# Nanobody design against L-rhamnose mutarotase

The target is L-rhamnose mutarotase from Alphaproteobacteria.

Target sequence: MRHCLALDLVDDADAIARYEAWHAPGAVPAAVTRSIRDADIIDMEIWRAHDRLFMIMETGPGFSPNAKAAADMASEDVQAWERLMWEFQRPLPQAAPGEKWVAMRRIYALSQQPS

Starting nanobody, numbered sequentially along the chain: QVQLVESGGALVQPGGSLRLSCAASGFTFSLYVMRWYRQAPGKEREWVAAITNDGSKKTYEDSVKGRFTISRDDARNTVYLQMNSLKPEDTAVYYCAAIRVPNLLGFGSRPPKEHWGQGTQVTVSS

In silico complex, binder last:
Amino acid sequence: MRHCLALDLVDDADAIARYEAWHAPGAVPAAVTRSIRDADIIDMEIWRAHDRLFMIMETGPGFSPNAKAAADMASEDVQAWERLMWEFQRPLPQAAPGEKWVAMRRIYALSQQPS
Amino acid sequence: QVQLVESGGALVQPGGSLRLSCAASGFTFSLYVMRWYRQAPGKEREWVAAITNDGSKKTYEDSVKGRFTISRDDARNTVYLQMNSLKPEDTAVYYCAAIRVPNLLGFGSRPPKEHWGQGTQVTVSS
């Protein structure tokens, strides 16, 4: 299943460069990558334009958002990563209290258009 | 009101065992991840162990793996820390903490404010 999410970054060129460096291949702590794979997330990408981020992820049938959240809160390594990430990230103004990545609603699909 | 009350701290000899309890009230226990922390004199508080709200995953700090076991009893709203093969370096005040699992599809959401107990003293000494 495809999920699309939005998030902003603190609008500072040095902070943005450091954020990207933390996401270079091999730079993300192994525990974070393991948490993603253990949650039945098949693939995940983050894209940036200026201070805006777009995440797209594909989940399998075993994916449970609540189960992943609970596992991450029980993982000190993941919590340490999230504390670091919060230094760079800026939730959208419309995010709910405590929310970071905001789920996007699909408003157009070519596959659903008449023949 | 959210309350967490630790008990079971004592003076024990090295190699001994203790079981700490943390009785919870004022919230829906099955929605909360439970964690144990400890703070030795002159040191920062450190994480020790955690258990997911459904009990399916348990995690431990490296120095306590194989010696400490976290568990929960949802019928009694209680989390436990079984501490075996105790060492002098395990001497600390032990705190339990509770963190609500968010219901939203949101990665990296800021954890809700942790609720903390007052702590129970564990002393491991000859």

All structures and binding outcomes here are computed predictions rather than measurements.

1. The binder receives p.Ala50Val, p.Gly108Tyr, p.Arg110His and p.Pro112Leu. Ala50 in CDR2 rests on target Ala74. In CDR3, the Gly108 backbone hydrogen-bonds to target Trp86, Arg110 lies against that tryptophan and bonds backbone to backbone with target Gly98, and Pro112 grazes target Met73. In this model, the set appears to leave the binder far worse at binding. No reliable complex emerges, and no single change can be blamed. The starting sequence remains the working design.

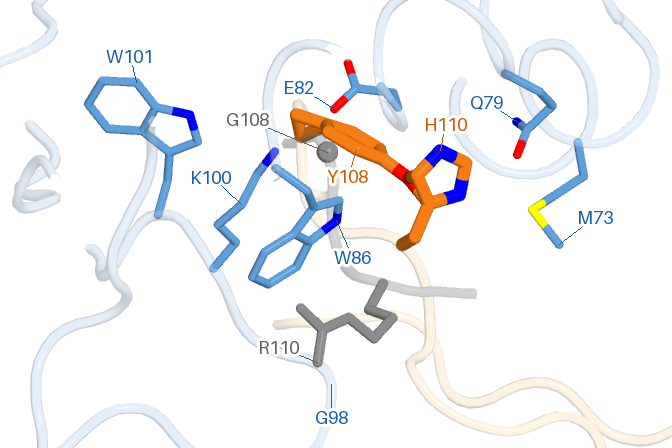
Changes p.Gly108Tyr and p.Arg110His near target Trp86 and Gly98, with old side chains gray, new ones orange and target residues blue. Here and below, any dashes link polar atoms that lie close in one sampled model; the text goes by what most predictions agree on, which may be fewer bonds.

2. The change p.Arg110Ser alone shortens the binder side chain lying against target Trp86. Under it, predicted affinity moves sharply downward, and the binder cannot be placed with confidence. Serine could still offer the backbone bond to target Gly98, so the likely loss is side-chain packing. Arg110 stays.

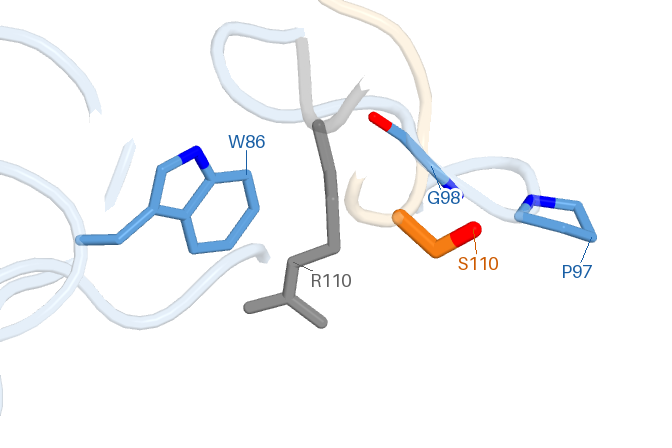
Change p.Arg110Ser, overlaid on the earlier pose, with target Trp86, Pro97 and Gly98.

3. This round combines p.Val33Leu in CDR1 with p.Ile99Leu, p.Arg100Lys and p.Ser109Thr in CDR3. Binder Val33 touches target Ala70, Met73 and Ala74, Ile99 and Arg100 skim target Met73, and Ser109 brushes target Trp86 and the Gly98 to Lys100 loop. The takeaway is that predicted binding improves. Leu33 gives up Ala70, while Leu99 settles against Met73. Binder Asn53 and the Val101 backbone gain hydrogen bonds to target Asn66, although Pro102 loses target Met73 and Leu105 loses target Pro65. A better fit along this target helix is plausible, but no change is isolated. All four enter the working design.

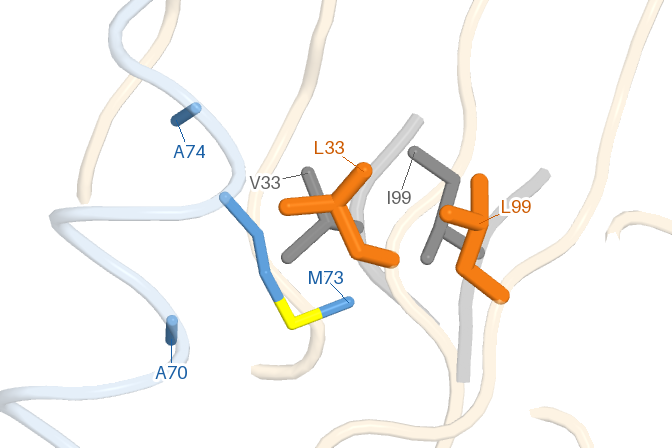
Changes p.Val33Leu and p.Ile99Leu beside target Ala70, Met73 and Ala74.

4. In CDR2, p.Asn53Asp replaces an amide that hydrogen-bonds to target Asn66. According to the structural model, this greatly decreases binding, and no dependable pose remains. Aspartate is similar in size but is charged and cannot donate a side-chain hydrogen bond, and either difference may matter. The binder keeps Asn53.

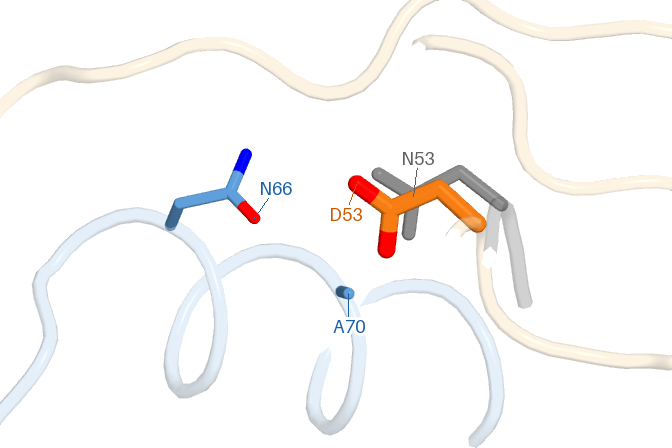
Change p.Asn53Asp with target Asn66 and Ala70.

5. In CDR1, p.Arg35Phe replaces an arginine that hydrogen-bonds to the backbone of target Met73. The modelled binder appears much worse at binding and has no trustworthy placement. A phenyl ring cannot supply that bond, which probably helps anchor the binder to the helix. Arg35 is retained.

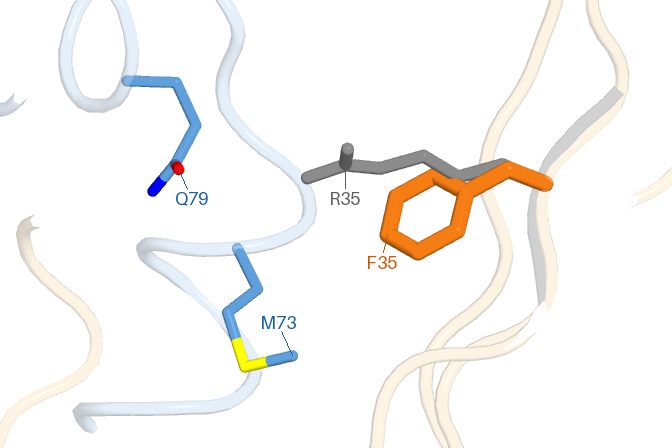
Change p.Arg35Phe, overlaid on the earlier pose, with target Met73 and Gln79.

6. The change p.Phe107Asp puts an acid where a CDR3 ring sits among target Ile41, Met44, Met55, Met57 and Lys68. Under it, computed affinity hardly moves. Asp107 touches target Ile36 and Met44 and forms a salt bridge with Lys68, but lies near the like charges of target Asp72 and Glu82. Binder Leu105 also loses target Leu5 and Met57. The salt bridge may offset the repulsion and lost packing. The working design keeps Phe107.

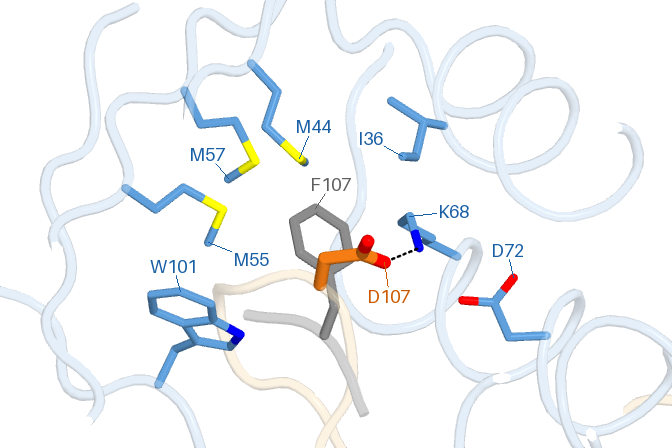
Change p.Phe107Asp among target Ile36, Met44, Lys68 and Asp72.

7. The next set is p.Asn53Leu, p.Val101Asp, p.Arg110His and p.Pro111Tyr. Binder Asn53 and Val101 both bond to target Asn66, with Val101 also covering target Ala69, Ala70 and Met73. Arg110 meets target Trp86 and Gly98, and Pro111 has no consistent partner. The upshot is that predicted binding deteriorates severely, with no credible docking. Losing an amide and putting charge against a nonpolar helix face are possible causes, though they cannot be separated from the other changes. None is kept.

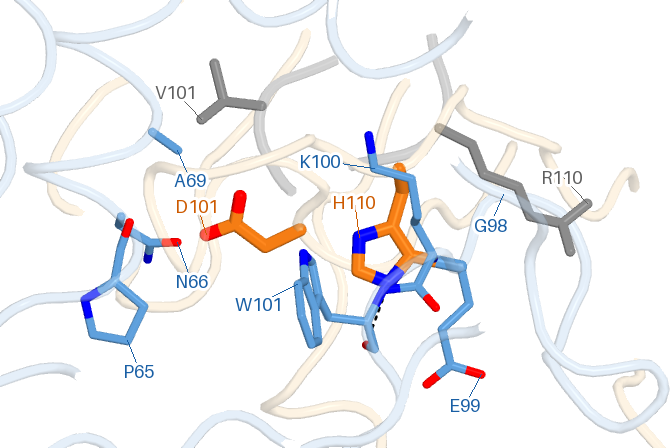
Changes p.Arg110His and p.Val101Asp with target Asn66, Ala69 and Gly98.

8. With p.Pro102Asn, the binder exchanges a CDR3 proline that rests on target Ala69 and bonds through its backbone to target Asn66. The structural model indicates a large decrease in binding and leaves the pose uncertain. Proline restricts the backbone, so it may hold the loop in a shape that asparagine does not. Pro102 stays.

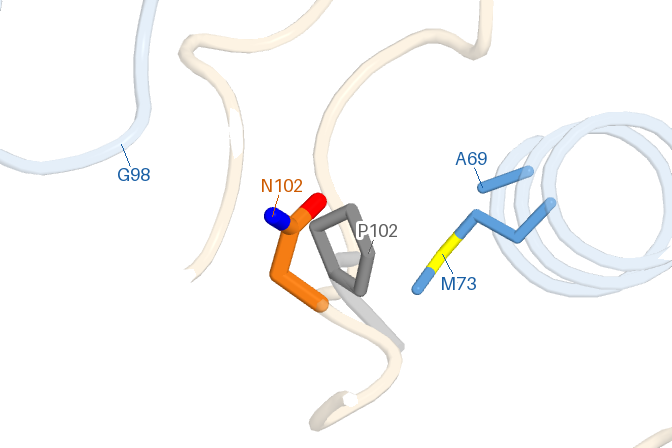
Change p.Pro102Asn near target Ala69, Met73 and Gly98.

9. The change p.Pro102Trp puts a large aromatic group at the same binder position, beside target Asn66 and Ala69. In this model, it appears to leave binding far weaker, again without a settled complex. Since both a small polar residue and a bulky hydrophobic one fare badly, proline's geometry probably matters. The working design is unchanged.

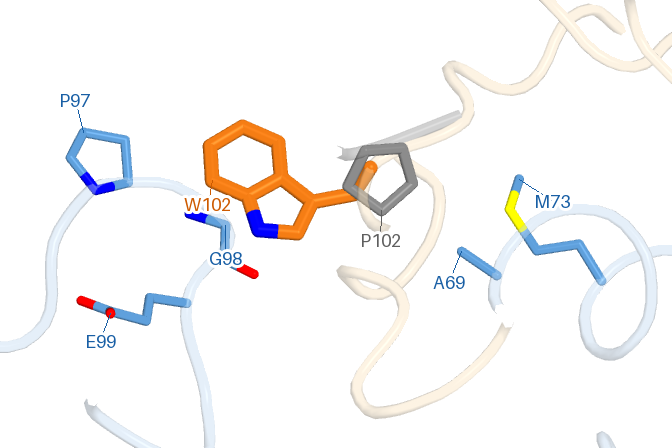
Change p.Pro102Trp, overlaid on the earlier pose, with target Ala69, Met73 and Glu99.

10. This round joins p.Leu33Asn, p.Thr52Val, p.Leu105Val and p.Phe107Leu. Binder Leu33 contacts target Met73 and Ala74, and Thr52 contacts target Ala70. Leu105 reaches target His3, Leu5, Met57 and Phe63, while Phe107 occupies the neighboring methionine-rich patch. Under these changes, expected affinity falls steeply, and no contacts can be assigned reliably. Reduced hydrophobic bulk at several sites is a possible cause, with each change's share unknown. All are set aside.

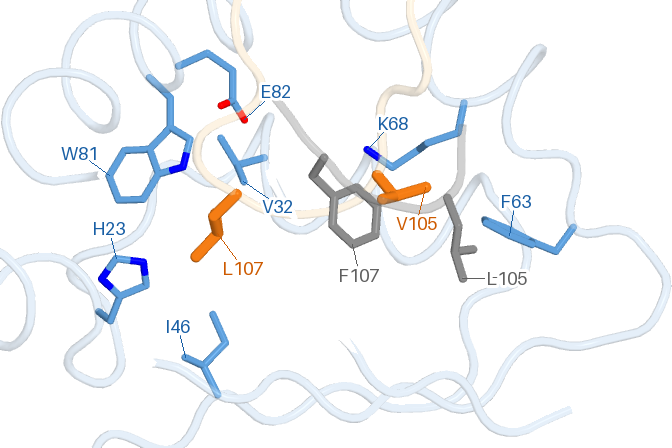
Changes p.Phe107Leu and p.Leu105Val, overlaid on the earlier pose, with target Phe63, Lys68 and Trp81.

11. The change p.Asn103Gly removes a CDR3 side chain that leans on target Asn66. The takeaway is that modelled binding deteriorates. Glycine only grazes Asn66, and binder Val101 loses its backbone bond to that residue, though Leu105 regains target Pro65. Less contact and a more flexible loop could both contribute. Asn103 is retained.

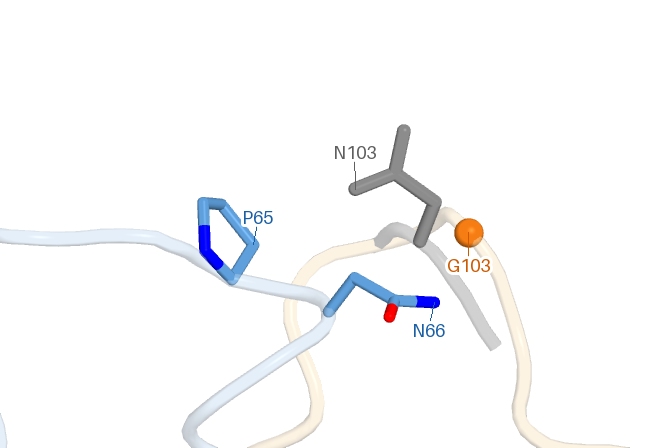
Change p.Asn103Gly beside target Pro65 and Asn66.

12. In CDR3, p.Leu104Phe replaces a leucine lying against target Glu99. According to the structural model, this increases binding. Phe104 spans target Ala96 and Glu99, and binder Leu105 gains target Ala103, while Phe107 loses target Ile41 and Met57. The broader ring probably covers more of this target loop. Phe104 joins the working design.

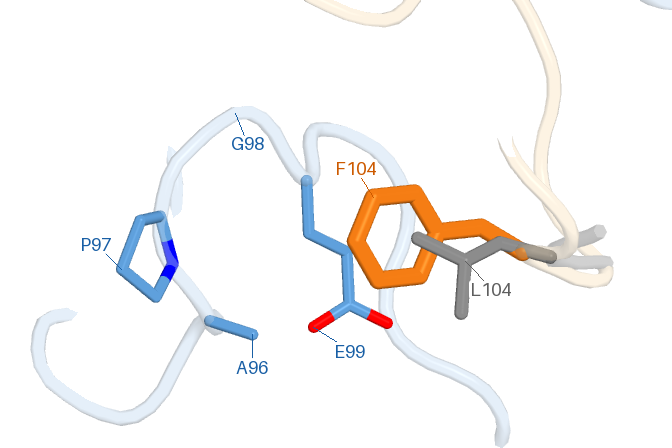
Change p.Leu104Phe beside the target loop from Ala96 to Glu99.

13. The change p.Phe104Glu swaps that ring, resting on target Ala96 and Glu99, for a carboxylate. In this model, the binder appears worse at binding. Glu104 merely brushes target Pro65, and other losses include the backbone bond from binder Gly108 to target Lys100. Lost ring packing is the likely cause, perhaps with repulsion from target Glu99. Phe104 stays.

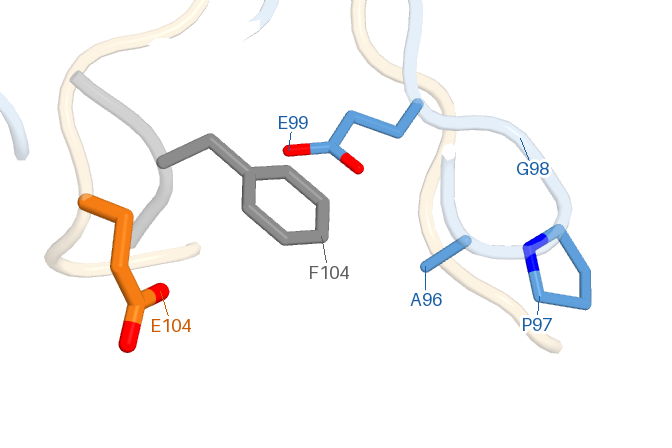
Change p.Phe104Glu with target Ala96, Pro97, Gly98 and Glu99.

14. The change p.Phe107Ile alters the binder residue now touching target Met44, Met55 and Lys68. Under it, predicted affinity moves downward. Ile107 keeps Met44 and Lys68 but misses Met55, while binder Phe104 adds target Gly98. Isoleucine may fall short because it offers neither phenylalanine's reach nor aspartate's compensating salt bridge. Phe107 remains.

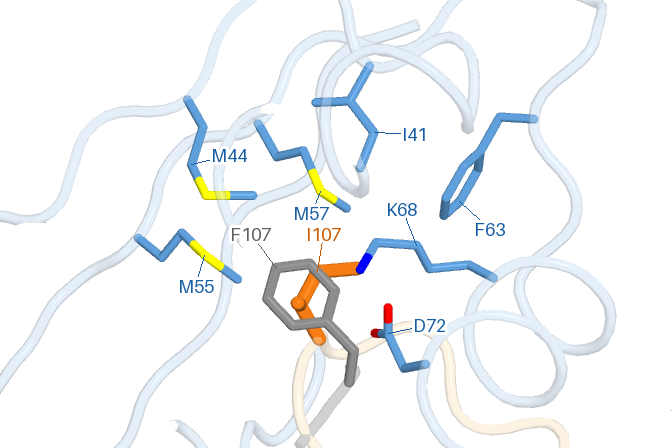
Change p.Phe107Ile among target Met44, Met55, Met57 and Lys68.

15. CDR3 receives p.Lys100Arg, p.Val101Pro, p.Pro102Arg and p.Arg110Glu. Binder Lys100 skims target Met73, Val101 and Pro102 sit on the target helix around Asn66 and Ala69, and Arg110 engages target Trp86 and Gly98. The upshot is a large deterioration in computed binding, with no convincing pose. Positions 102 and 110 are each sensitive when changed alone, making them suspects, but this round cannot assign the loss. The set is dropped.

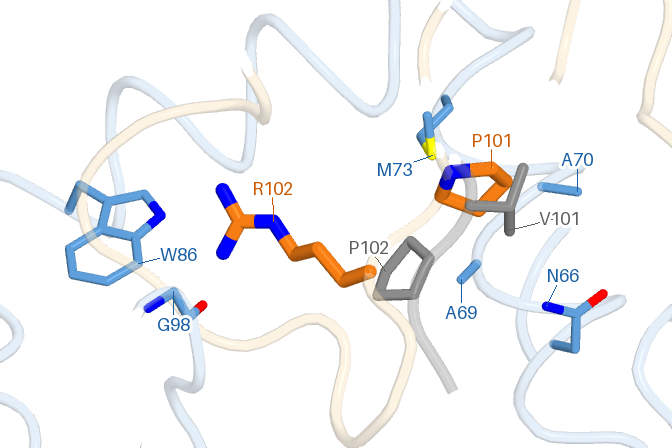
Changes p.Val101Pro and p.Pro102Arg, overlaid on the earlier pose, with target Asn66, Ala69 and Met73.

16. This round combines p.Phe104Lys, p.Gly108Met, p.Thr109Asn and p.Arg110Ile. Binder Phe104 covers target Ala96 and Glu99, and the Gly108 backbone bonds to target Trp86 and Lys100. Thr109 lightly touches that region, and Arg110 holds target Trp86 and Gly98. According to the structural model, the set decreases binding. Lys104, Met108 and Asn109 make only glancing contacts, and binder Phe107 loses target Met44 and Lys68. Ile110 lies against target Trp86, Gly98 and Lys100, but the backbone bonds from positions 108 and 110 are gone. The loop probably seats less well, with no single change accountable. None is carried forward.

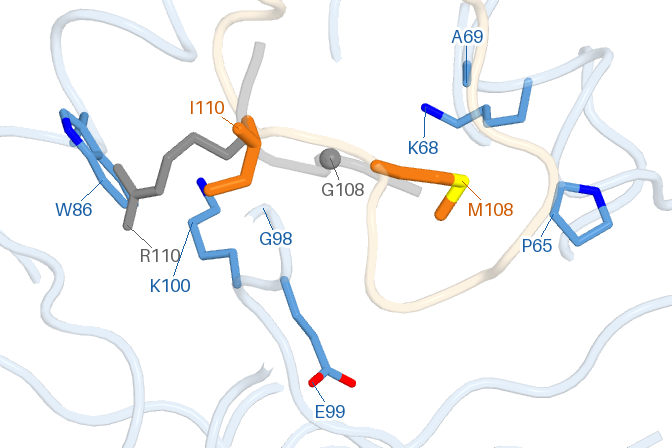
Changes p.Gly108Met and p.Arg110Ile, with the old binder overlaid on the new pose, near target Trp86, Gly98 and Lys100.

The best design overall comes from round 12 and carries p.Val33Leu, p.Ile99Leu, p.Arg100Lys, p.Leu104Phe and p.Ser109Thr. It is predicted to bind far better than the starting nanobody, with moderate confidence in the modelled interface.

Final sequence: QVQLVESGGALVQPGGSLRLSCAASGFTFSLYLMRWYRQAPGKEREWVAAITNDGSKKTYEDSVKGRFTISRDDARNTVYLQMNSLKPEDTAVYYCAALKVPNFLGFGTRPPKEHWGQGTQVTVSS

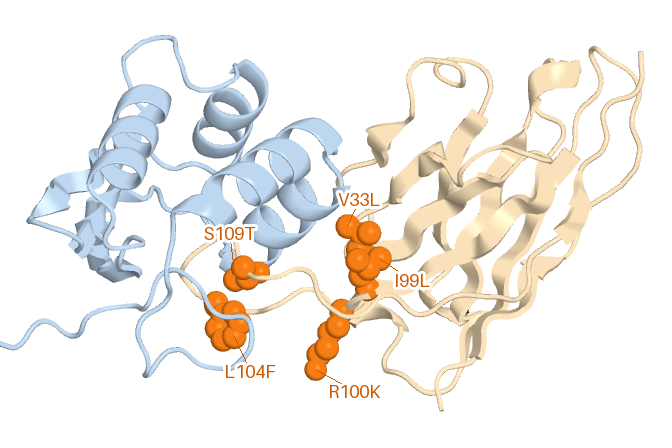
The whole final complex, with the target pale blue, the binder pale orange and side chains that differ from the start as orange spheres.

The predictions favor a binder that engages three parts of this target. Along the target helix from Asn66 to Ala74, they favor nonpolar packing from binder Leu33, Leu99, Val101 and Pro102, neutral amides at 53 and 103 facing target Asn66, and Arg35 bonding to the backbone of target Met73. Single changes support Arg35, Asn53, Pro102 and Asn103, whereas the leucines and valine are tested only in groups.

On the target's hydrophobic patch around Met44, Met55, Met57 and Phe63, the favored design places Leu105 and Phe107. Aspartate at 107, paired with target Lys68, is predicted to do about as well, while isoleucine does worse, so hydrophobicity alone seems insufficient.

At target Trp86 and the Ala96 to Lys100 loop, the predictions favor an aromatic ring at binder 104, intact backbone bonds from Gly108 and Arg110, and enough side chain at 110 to lie against the tryptophan. Across the binder, they argue against acids at 53 or 104, phenylalanine at 35, glycine at 103, serine at 110 and replacing Pro102.